# Side-chain recognition between a minibinder and a bacterial phosphatase

The target was a protein-tyrosine-phosphatase from Roseateles toxinivorans.

Target sequence: MANVCRSPMAKVTCEAIAGTLLPRPTGLRALLKRKALCFDSAGAKAGLGRAQADARAQKALKGRGYGPAKQRARRVTTSDFIHCDLILAMDSAVLSDLQQQCPAVHQHKLHLFLDFTPELRGQDVPDPYFGDAAGFAHALSLCETGAQHLVRALIQGEVPGVRLKTN

Starting minibinder sequence: SSALERYREAMKEYLLREVEKLEAEEADEADRRQARRYRRNRRAGPTSIVIAYNQENYTLEELEEAHRDLLRRRARR

This is the structural model for those sequences.
């Protein structure tokens, strides 16, 4: 079974923190049950068809009170580069792979996941694949910190070129 | 490294290339699927963020499973 470690933790923490920090939807968005933010995960290389969240990542998430990760394997597509607002790489090697695929006019969407956390800008979320429970806990803590700063930056309009759609 | 380890690494390399070829056959359909998702969000859609990863540490068994799944999907087309 394919083991995706970091991105399920990042996605779940981003979703949970967005749910806490965003105002409840009003008007048409509430009627249609639409979210202001949508988080997805995708592989910059092969998507491994049936990739699932690693059991150790699930255990770390559960241990901190998060719900289970619902990982669906897929590879990044041209439509992602064209239509999404941000594409956030878990590490610099992933960022490099995305830069090689991304059309020039959309390169501005590419950042490291931790680029919105001032103390950690330019740093990676290390892949805990070969680590132990402490390695997964460390990666999860980085995901939590990164998610908090990312969501706050989005809410405060501090991400250049991205306007949060809250109406 | 042992002969078994070299065999397993050679098979992983082979299967990764096969998986990449099969995924490339699906690339247009995968892209159209994502395009449809973005169209459903129209002008009032959410701010969309993709968290990107690479999995560099595949077991041979994981690649074998991915390869079988991709072959099944191709056969259904």
């Amino acid at each position: 079974m394919a083991n995706v470690c970091r991105s399920p933790m990042a996605k779940v923490t981003c979703e949970a923190i967005a749910g806490t920090l965003l105002p409840r939807p009003t008007g048409l968005r509430a009627l249609l049950k639409r979210k202001a933010l949508c988080f997805d995960s995708a592989g910059a290389k092969a998507g491994l068809g049936r990739a699932q969240a690693d059991a150790r990542a699930q255990k770390a998430l559960k241990g901190r009170g998060y719900g289970p990760a619902k990982q669906r394997a897929r590879r990044v597509t041209t439509s992602d580069f064209i239509h999404c607002d941000l594409i956030l790489a878990m590490d610099s090697a992933v960022l490099s792979d995305l830069q090689q695929q991304c059309p020039a006019v959309h390169q501005h969407k590419l950042h490291l996941f931790l680029d919105f956390t001032p103390e950690l800008r330019g740093q990676d979320v290390p892949d805990p694949y070969f680590g132990d429970a402490a390695g997964f806990a460390h990666a999860l803590s980085l995901c939590e910190t990164g998610a908090q700063h990312l969501v706050r930056a989005l809410i405060q309009g501090e991400v250049p070129g991205v306007r949060l759609k809250t109406n | 490294s042992s002969a078994l380890e070299r065999y397993r690494e050679a098979m992983k390399e082979y299967l990764l290339r096969e998986v990449e070829k099969l995924e490339a056959e699906e690339a247009d359909e995968a892209d159209r699927r994502q395009a449809r998702r973005y169209r459903r969000n129209r002008r009032a859609g959410p701010t969309s963020i993709v968290i990107a990863y690479n999995q560099e540490n595949y077991t041979l068994e994981e690649l074998e499973e991915a390869h079988r799944d991709l072959l099944r999907r191709r056969a259904r087309r």

All structures and binding effects described here were predicted by computation, and none was measured.

## 1. Position 47

The first variant put isoleucine in place of Thr47 on the binder's strand. The threonine had touched target Leu37 and Asp85 and hydrogen-bonded to the backbone of target Arg163.

The substitution was computed to be favorable, and the variant became the incumbent, the design on which further substitutions were made. Isoleucine lost the hydrogen bond to Arg163 but kept the other contacts and added packing against target Val162, Arg163 and Leu164. This largely nonpolar patch probably suited a hydrocarbon better than a hydroxyl.

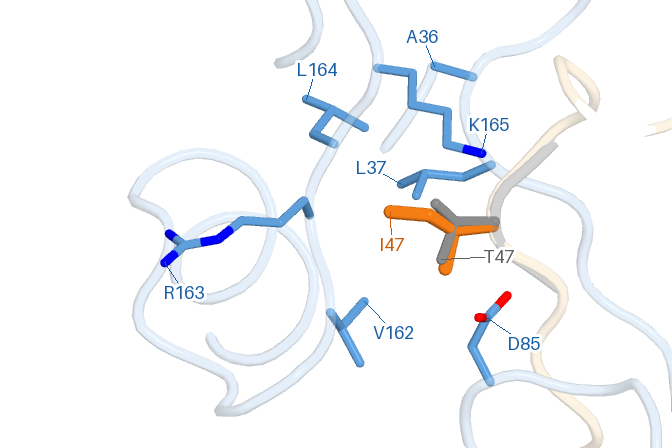
Isoleucine (orange) in place of Thr47 (gray), with target residues including Leu37, Val162 and Leu164 in blue. Throughout, dashed lines are the polar contacts of just the one model drawn; some don't hold up in repeat predictions, and the text doesn't count them.

## 2. Positions 19, 20 and 38

The binder's first helix received histidine in place of Val19, isoleucine in place of Glu20 and methionine in place of Tyr38. Val19 had grazed target Gly47, and Glu20 had touched target Ala46. Tyr38 had lain against target Ser79, Asp80, His83 and Cys84, hydrogen-bonding to Asp80.

The set was computed to be strongly unfavorable. Methionine retained only target His83 and Cys84, while His19 bonded to the backbone of target Gly47 and binder Glu23 lost its bond there. Either disturbance could have contributed.

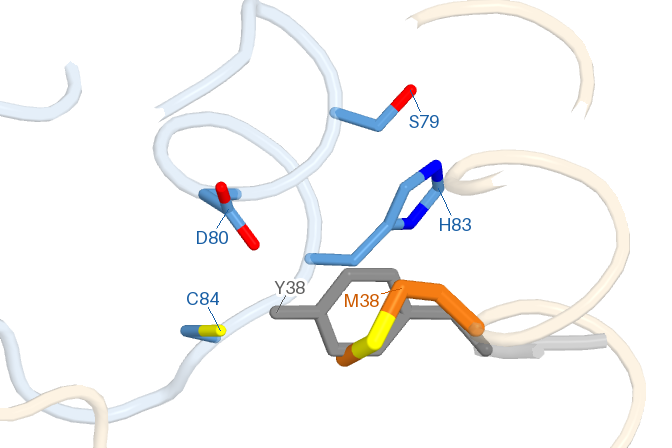
Methionine in place of Tyr38, beside target Ser79, Asp80, His83 and Cys84.

## 3. Position 34

Alanine was tried in place of Gln34, a first-helix residue that had rested on target Arg74 and Thr77.

Computation rated the change strongly unfavorable. Alanine made no lasting target contact, which suggested that the helix needed the reach of the longer side chain here.

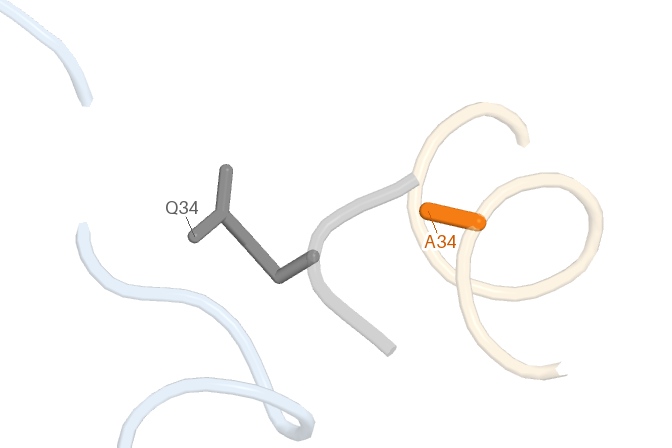
Alanine in place of Gln34, with the earlier binder superimposed on the new pose and no target residue near enough to show.

## 4. Positions 20, 42 and 52

This variant combined tyrosine in place of Glu20, aspartate in place of Arg42 and phenylalanine in place of Ala52. Glu20 had touched target Ala46, and Arg42 had lacked a regular partner. Ala52, on the strand, had touched target Leu98 and paired with the backbone of target Leu88 and Met90.

The computed effect was strongly unfavorable, and the binder could not be placed reliably. A ring may have overcrowded the space around the alanine's methyl group, although the other substitutions could not be excluded.

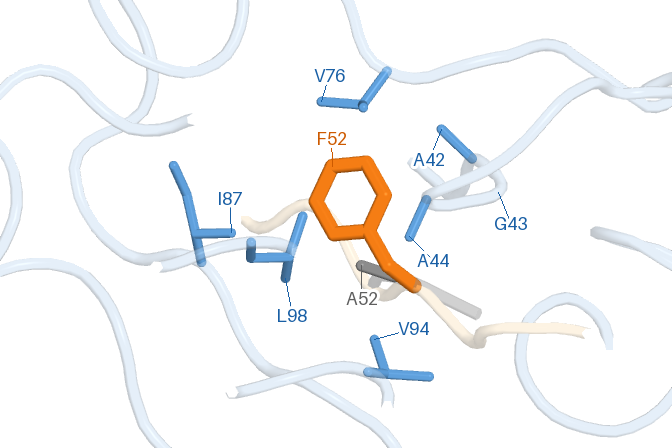
Phenylalanine in place of Ala52, with target residues including Val76, Ile87, Val94 and Leu98.

## 5. Positions 49, 53 and 57

The strand took valine in place of Ile49 and arginine in place of Tyr53, and the following loop took histidine in place of Asn57. Ile49 had contacted target Phe39, Leu86 and Leu88; Tyr53, target Val4, Ser7, Ala42 and Gly43; and Asn57, target Tyr129 and Phe130.

Together they were computed to be unfavorable. All three new residues kept the same partners, so their contacts did not explain the decline.

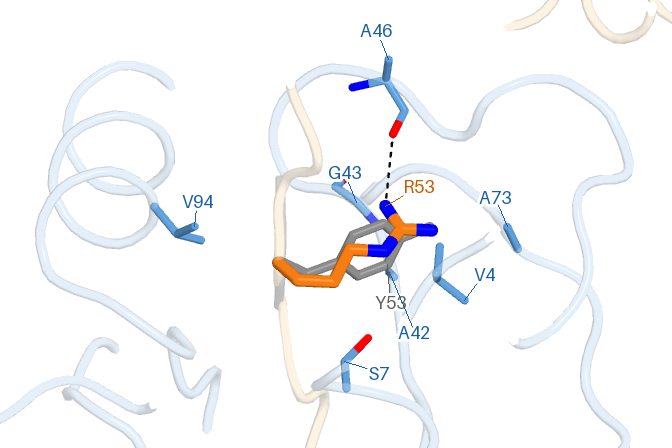
Arginine in place of Tyr53, near target Val4, Ser7, Ala42 and Gly43.

## 6. Positions 49 and 50

Glutamate in place of Ile49 was paired with methionine in place of Val50. These strand neighbors had touched target Phe39, Leu86 and Leu88, and target Cys84 and Ile87, respectively.

A strongly unfavorable effect was computed, with no dependable arrangement of the complex. Burying a carboxylate among nonpolar side chains was a plausible cause, though the longer methionine might also have fitted poorly.

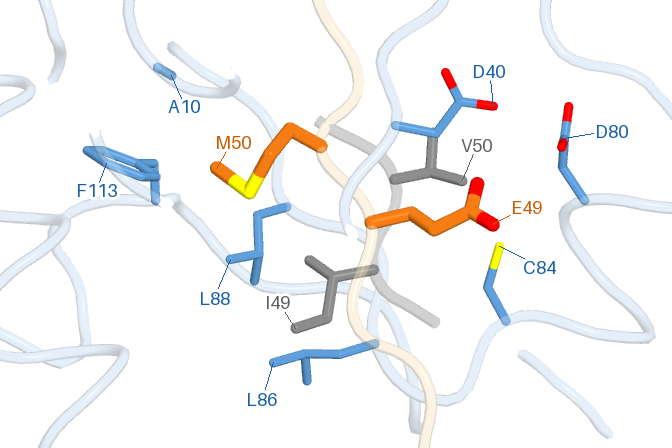
Glutamate in place of Ile49 and methionine in place of Val50, with target residues including Cys84, Leu86 and Leu88.

## 7. Positions 31, 38 and 58

Here the binder carried glutamate in place of Asp31, phenylalanine in place of Tyr38 and tryptophan in place of Tyr58. Asp31 had hydrogen-bonded to target Thr78 and Ser79, and Tyr38 to target Asp80. Tyr58, in the loop, had leaned on target Leu48.

The combination was computed to be unfavorable. Glutamate still bonded to target Thr78 and Ser79 but no longer touched Thr77, and tryptophan stayed on target Leu48. Phenylalanine preserved the ring's packing without the bond to target Asp80. The missing hydroxyl was one possible cause, in keeping with variant 2.

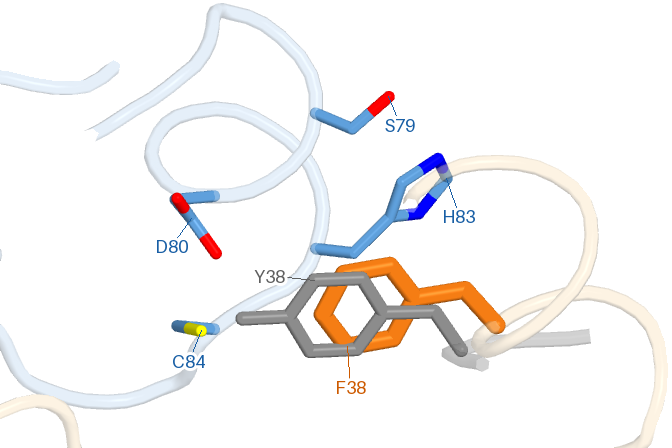
Phenylalanine in place of Tyr38, against target Ser79, Asp80, His83 and Cys84.

## 8. Position 49

Valine in place of Ile49 was next tested alone, at the site lined by target Phe39, Leu86 and Leu88.

It was computed to be neutral, and the incumbent kept isoleucine. Valine maintained that packing and the backbone pairing with target Cys38 and Asp40. The decline in variant 5 therefore probably involved its other substitutions.

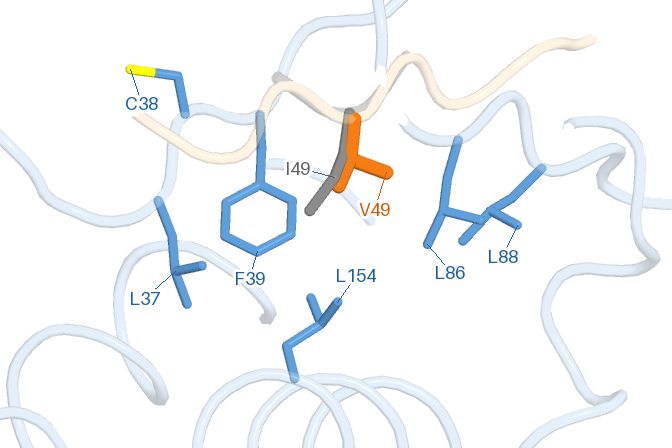
Valine in place of Ile49, among target Phe39, Leu86, Leu88 and Leu154.

## 9. Positions 46 and 51

Alanine in place of Pro46 accompanied phenylalanine in place of Ile51. The proline, just before the strand, had touched target Ala36, Leu37 and Cys38. The isoleucine had touched target Ser7, Ala10, Lys11 and Met90.

The pair was computed to be favorable, and both substitutions joined Ile47 in the incumbent. Alanine only brushed the target. Phenylalanine kept the isoleucine's partners and also reached target Cys14, Phe39, Leu88, Phe113 and Leu150. Fuller occupation of a hydrophobic pocket was a likely explanation, but the effect of removing the proline was not separated from it.

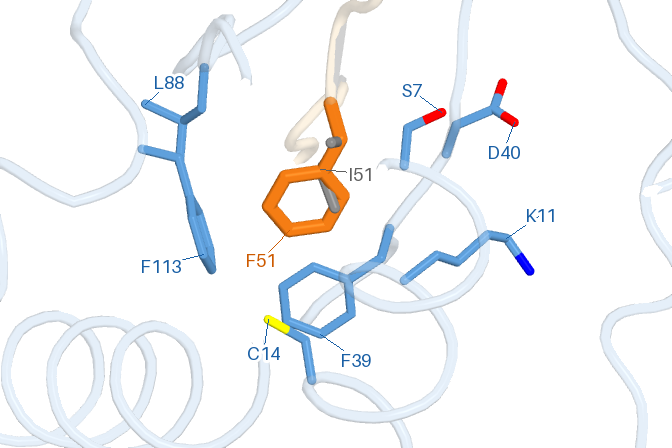
Phenylalanine in place of Ile51, with target residues including Cys14, Phe39, Leu88 and Phe113.

## 10. Positions 23, 38 and 66

The helices received lysine in place of Glu23, methionine in place of Tyr38 and lysine in place of Ala66. Glu23 had hydrogen-bonded to the backbone of target Gly47 and Gly49, and Tyr38 to target Asp80. Ala66 had touched target Leu48.

Relative to the new incumbent, the variant was computed to be strongly unfavorable. Lys23 bonded only to target Gly47, methionine again lost target Ser79 and Asp80, and Lys66 stayed on target Leu48. The lost polar contacts may have mattered, as may added positive charge near an arginine-bearing surface.

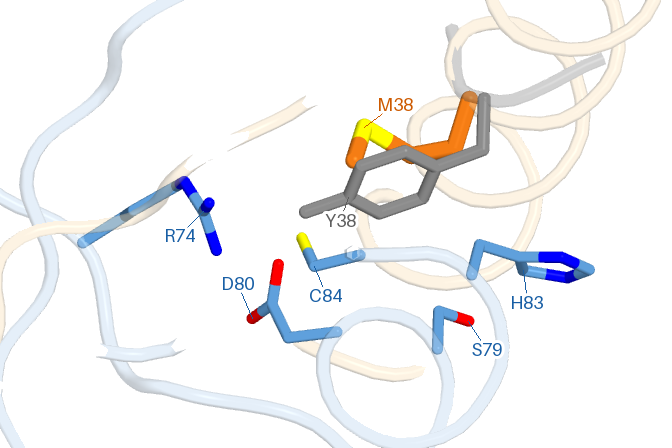
Methionine in place of Tyr38, shown with target Arg74, Ser79, Asp80, His83 and Cys84.

## 11. Position 11

Phenylalanine was introduced in place of Met11, a first-helix residue without persistent target contact.

The computed result was essentially unchanged, and methionine stayed. The ring also found no partner, presumably because the position lay outside the interface.

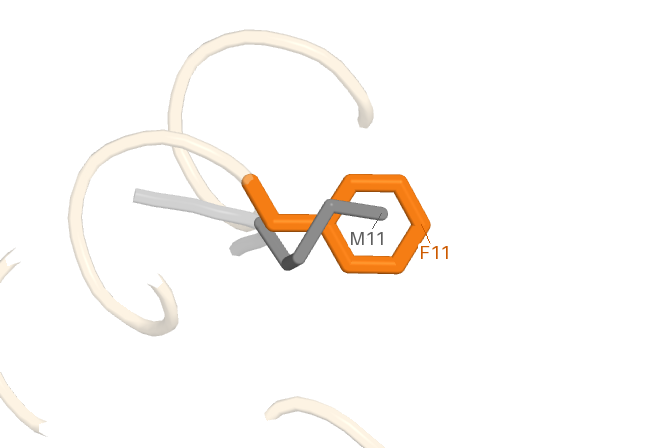
Phenylalanine in place of Met11, with no target residue close enough to draw.

## 12. Position 51

Asparagine was placed on the strand in place of Phe51, which had occupied the pocket containing target Cys14, Phe39, Leu88 and Phe113.

This single substitution was computed to be strongly unfavorable, leaving the binder's placement uncertain. A small polar amide probably could neither fill the pocket nor recover the cost of shedding its water.

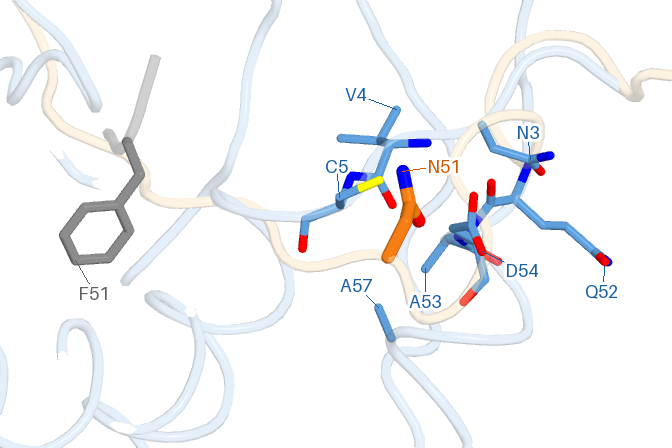
Asparagine in place of Phe51, with the variant overlaid on the earlier design's pose and target residues including Asn3, Val4 and Cys5.

## 13. Position 54

The binder's loop took glutamine in place of Asn54, which had touched target Lys45 and Val94 and hydrogen-bonded to target Asp97.

No appreciable difference was computed, and the incumbent stood. Glutamine kept only target Lys45, suggesting that the other two contacts contributed little.

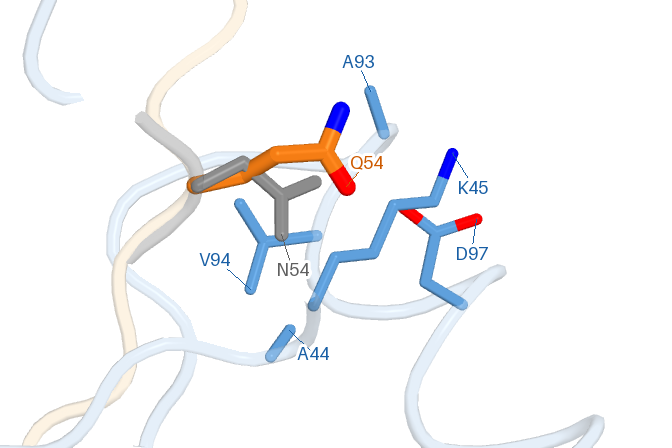
Glutamine in place of Asn54, near target Lys45, Val94 and Asp97.

## 14. Position 67

Arginine was tried in place of His67, which sat on the binder's second helix without a regular target partner.

The substitution was computed to be neutral and was not retained. Arginine likewise made no sustained contact, so its charge apparently had little to act on.

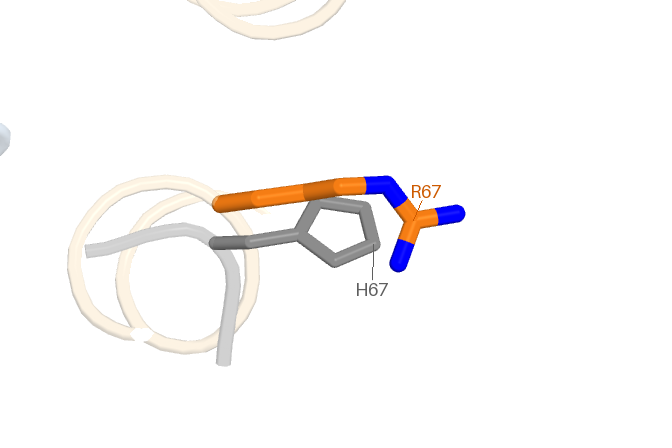
Arginine in place of His67, with no target residue within drawing range.

## 15. Positions 30, 39 and 76

This variant had aspartate in place of Ala30 and alanine in place of both Arg39 and Arg76, all on the binder's helices. Ala30 had lightly touched target Thr77, and neither arginine had steadily engaged the target.

The net computed effect was negligible, leaving the incumbent unchanged. Asp30 formed a salt bridge with target Arg50. That bridge may have been worth little in water, or the loss of the arginines may have offset it.

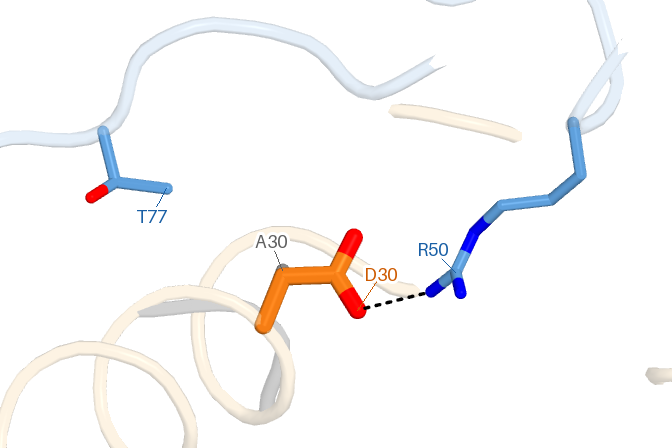
Aspartate in place of Ala30, with target Arg50 and Thr77.

## 16. Positions 44, 52 and 53

Leucine in place of Ala44 came with histidine in place of both Ala52 and Tyr53. Ala44, at the end of the first helix, had contacted target Arg29 and Arg34. Ala52 had touched target Leu98, and Tyr53 had covered target Val4, Ser7, Ala42 and Gly43.

The outcome was computed to be unfavorable. His52 added target Ala42 and Val76, His53 gained hydrogen bonds to target Ser7 and Ala42, and Leu44 made only a backbone bond to target Arg34. The added contacts perhaps failed to repay the burial of polar rings, though no substitution was isolated.

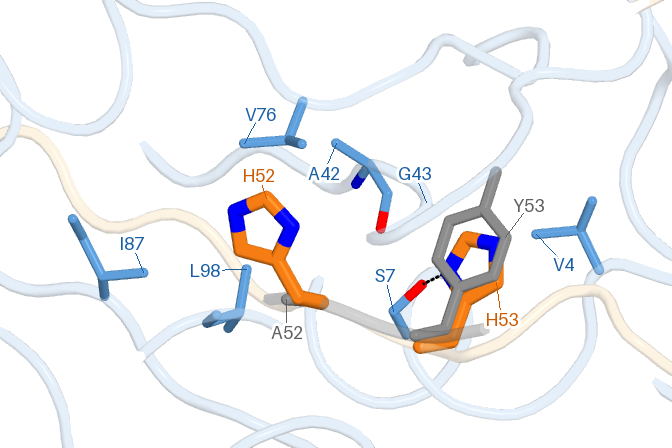
Histidine in place of both Ala52 and Tyr53, with target residues including Ser7, Ala42, Val76 and Leu98.

## 17. Positions 31 and 51

Glutamate in place of Asp31 was combined with glutamine in place of Phe51. Asp31 had hydrogen-bonded to target Thr77, Thr78 and Ser79, while Phe51 had filled the pocket around target Phe39 and Leu88.

Computation found the pair strongly unfavorable and gave no trustworthy bound structure. As in variant 12, a polar amide probably suited the pocket poorly, although the glutamate may have added to the penalty.

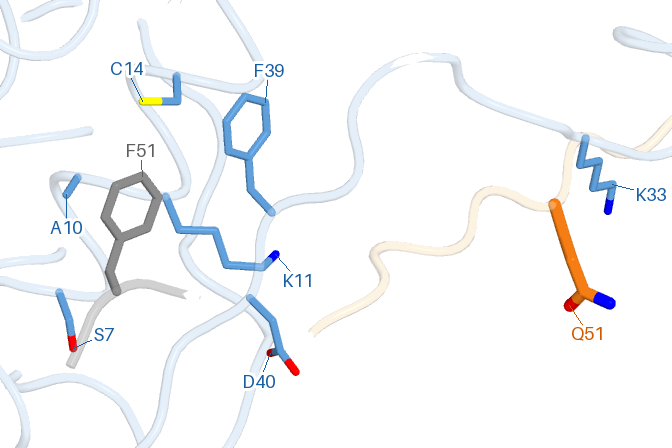
Glutamine in place of Phe51, with the variant overlaid on the earlier design's pose near target Ala10, Lys11, Cys14 and Phe39.

## 18. Positions 30, 62 and 67

The helices took aspartate in place of Ala30, alanine in place of Glu62 and arginine in place of His67. Ala30 had grazed target Thr77, and His67 had lacked a partner. Glu62 had touched target Met1 and hydrogen-bonded to target Asn3 and Tyr129.

The set was computed to be favorable, and all three entered the incumbent. Asp30 formed a salt bridge with target Arg50, Ala62 rested on target Ala2, and Arg67 remained free. Further salt bridges joined binder Glu26 to target Arg50 and binder Glu23 to target Arg75. Since Asp30 and Arg67 had each appeared in neutral variants, the gain plausibly depended on Ala62 or on the combination.

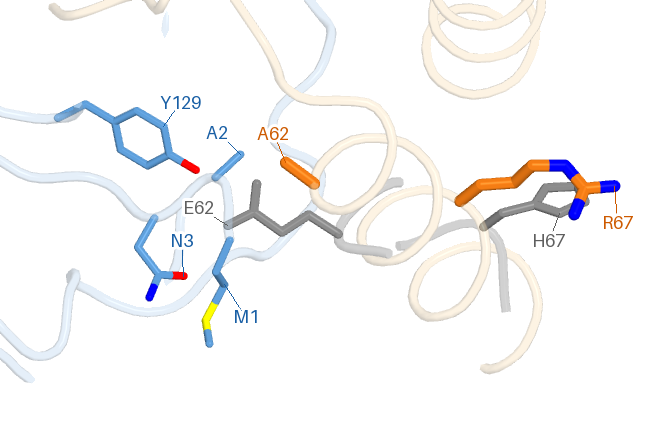
Alanine in place of Glu62 and arginine in place of His67, with target Met1, Ala2, Asn3 and Tyr129.

## The resulting design and the target's preferences

Variant 18 was the best design overall and was computed to be far more favorable than the start. It carried the new residues Asp30, Ala46, Ile47, Phe51, Ala62 and Arg67.

Final sequence: SSALERYREAMKEYLLREVEKLEAEEADEDDRRQARRYRRNRRAGAISIVFAYNQENYTLEALEEARRDLLRRRARR

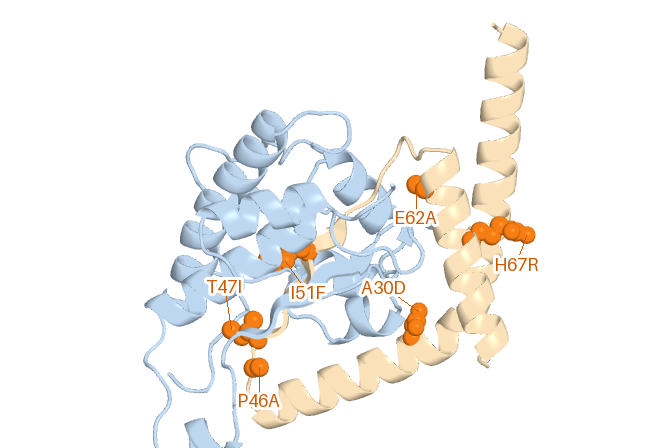
The whole final complex, with the target pale blue, the binder pale orange and the side chains that differ from the start as orange spheres.

The predictions favored a binder strand, positions 47 to 53, that paired its backbone with target strands on both sides and presented mostly nonpolar side chains. Isoleucine was preferred to threonine at 47, and either isoleucine or valine served at 49. Position 51 called for a large hydrophobic residue, with phenylalanine in the best design. Binder Val50, Ala52 and Tyr53 appeared worth keeping, although they were changed only in combinations.

Along the binder's first helix, the predictions favored polar recognition. Gln34, lying against target Arg74, had the most direct support. Combined substitutions pointed to Asp31 near target Ser79, a tyrosine at 38 bonding to target Asp80, and acidic residues at 23, 26 and 30 facing target Arg50 and Arg75.

The clearest things to avoid in the binder were a polar amide at 51 and truncation to alanine at 34. Less certainly, the predictions disfavored a charge at 49, a ring at 52, lysine at 23 and loss of the hydroxyl at 38.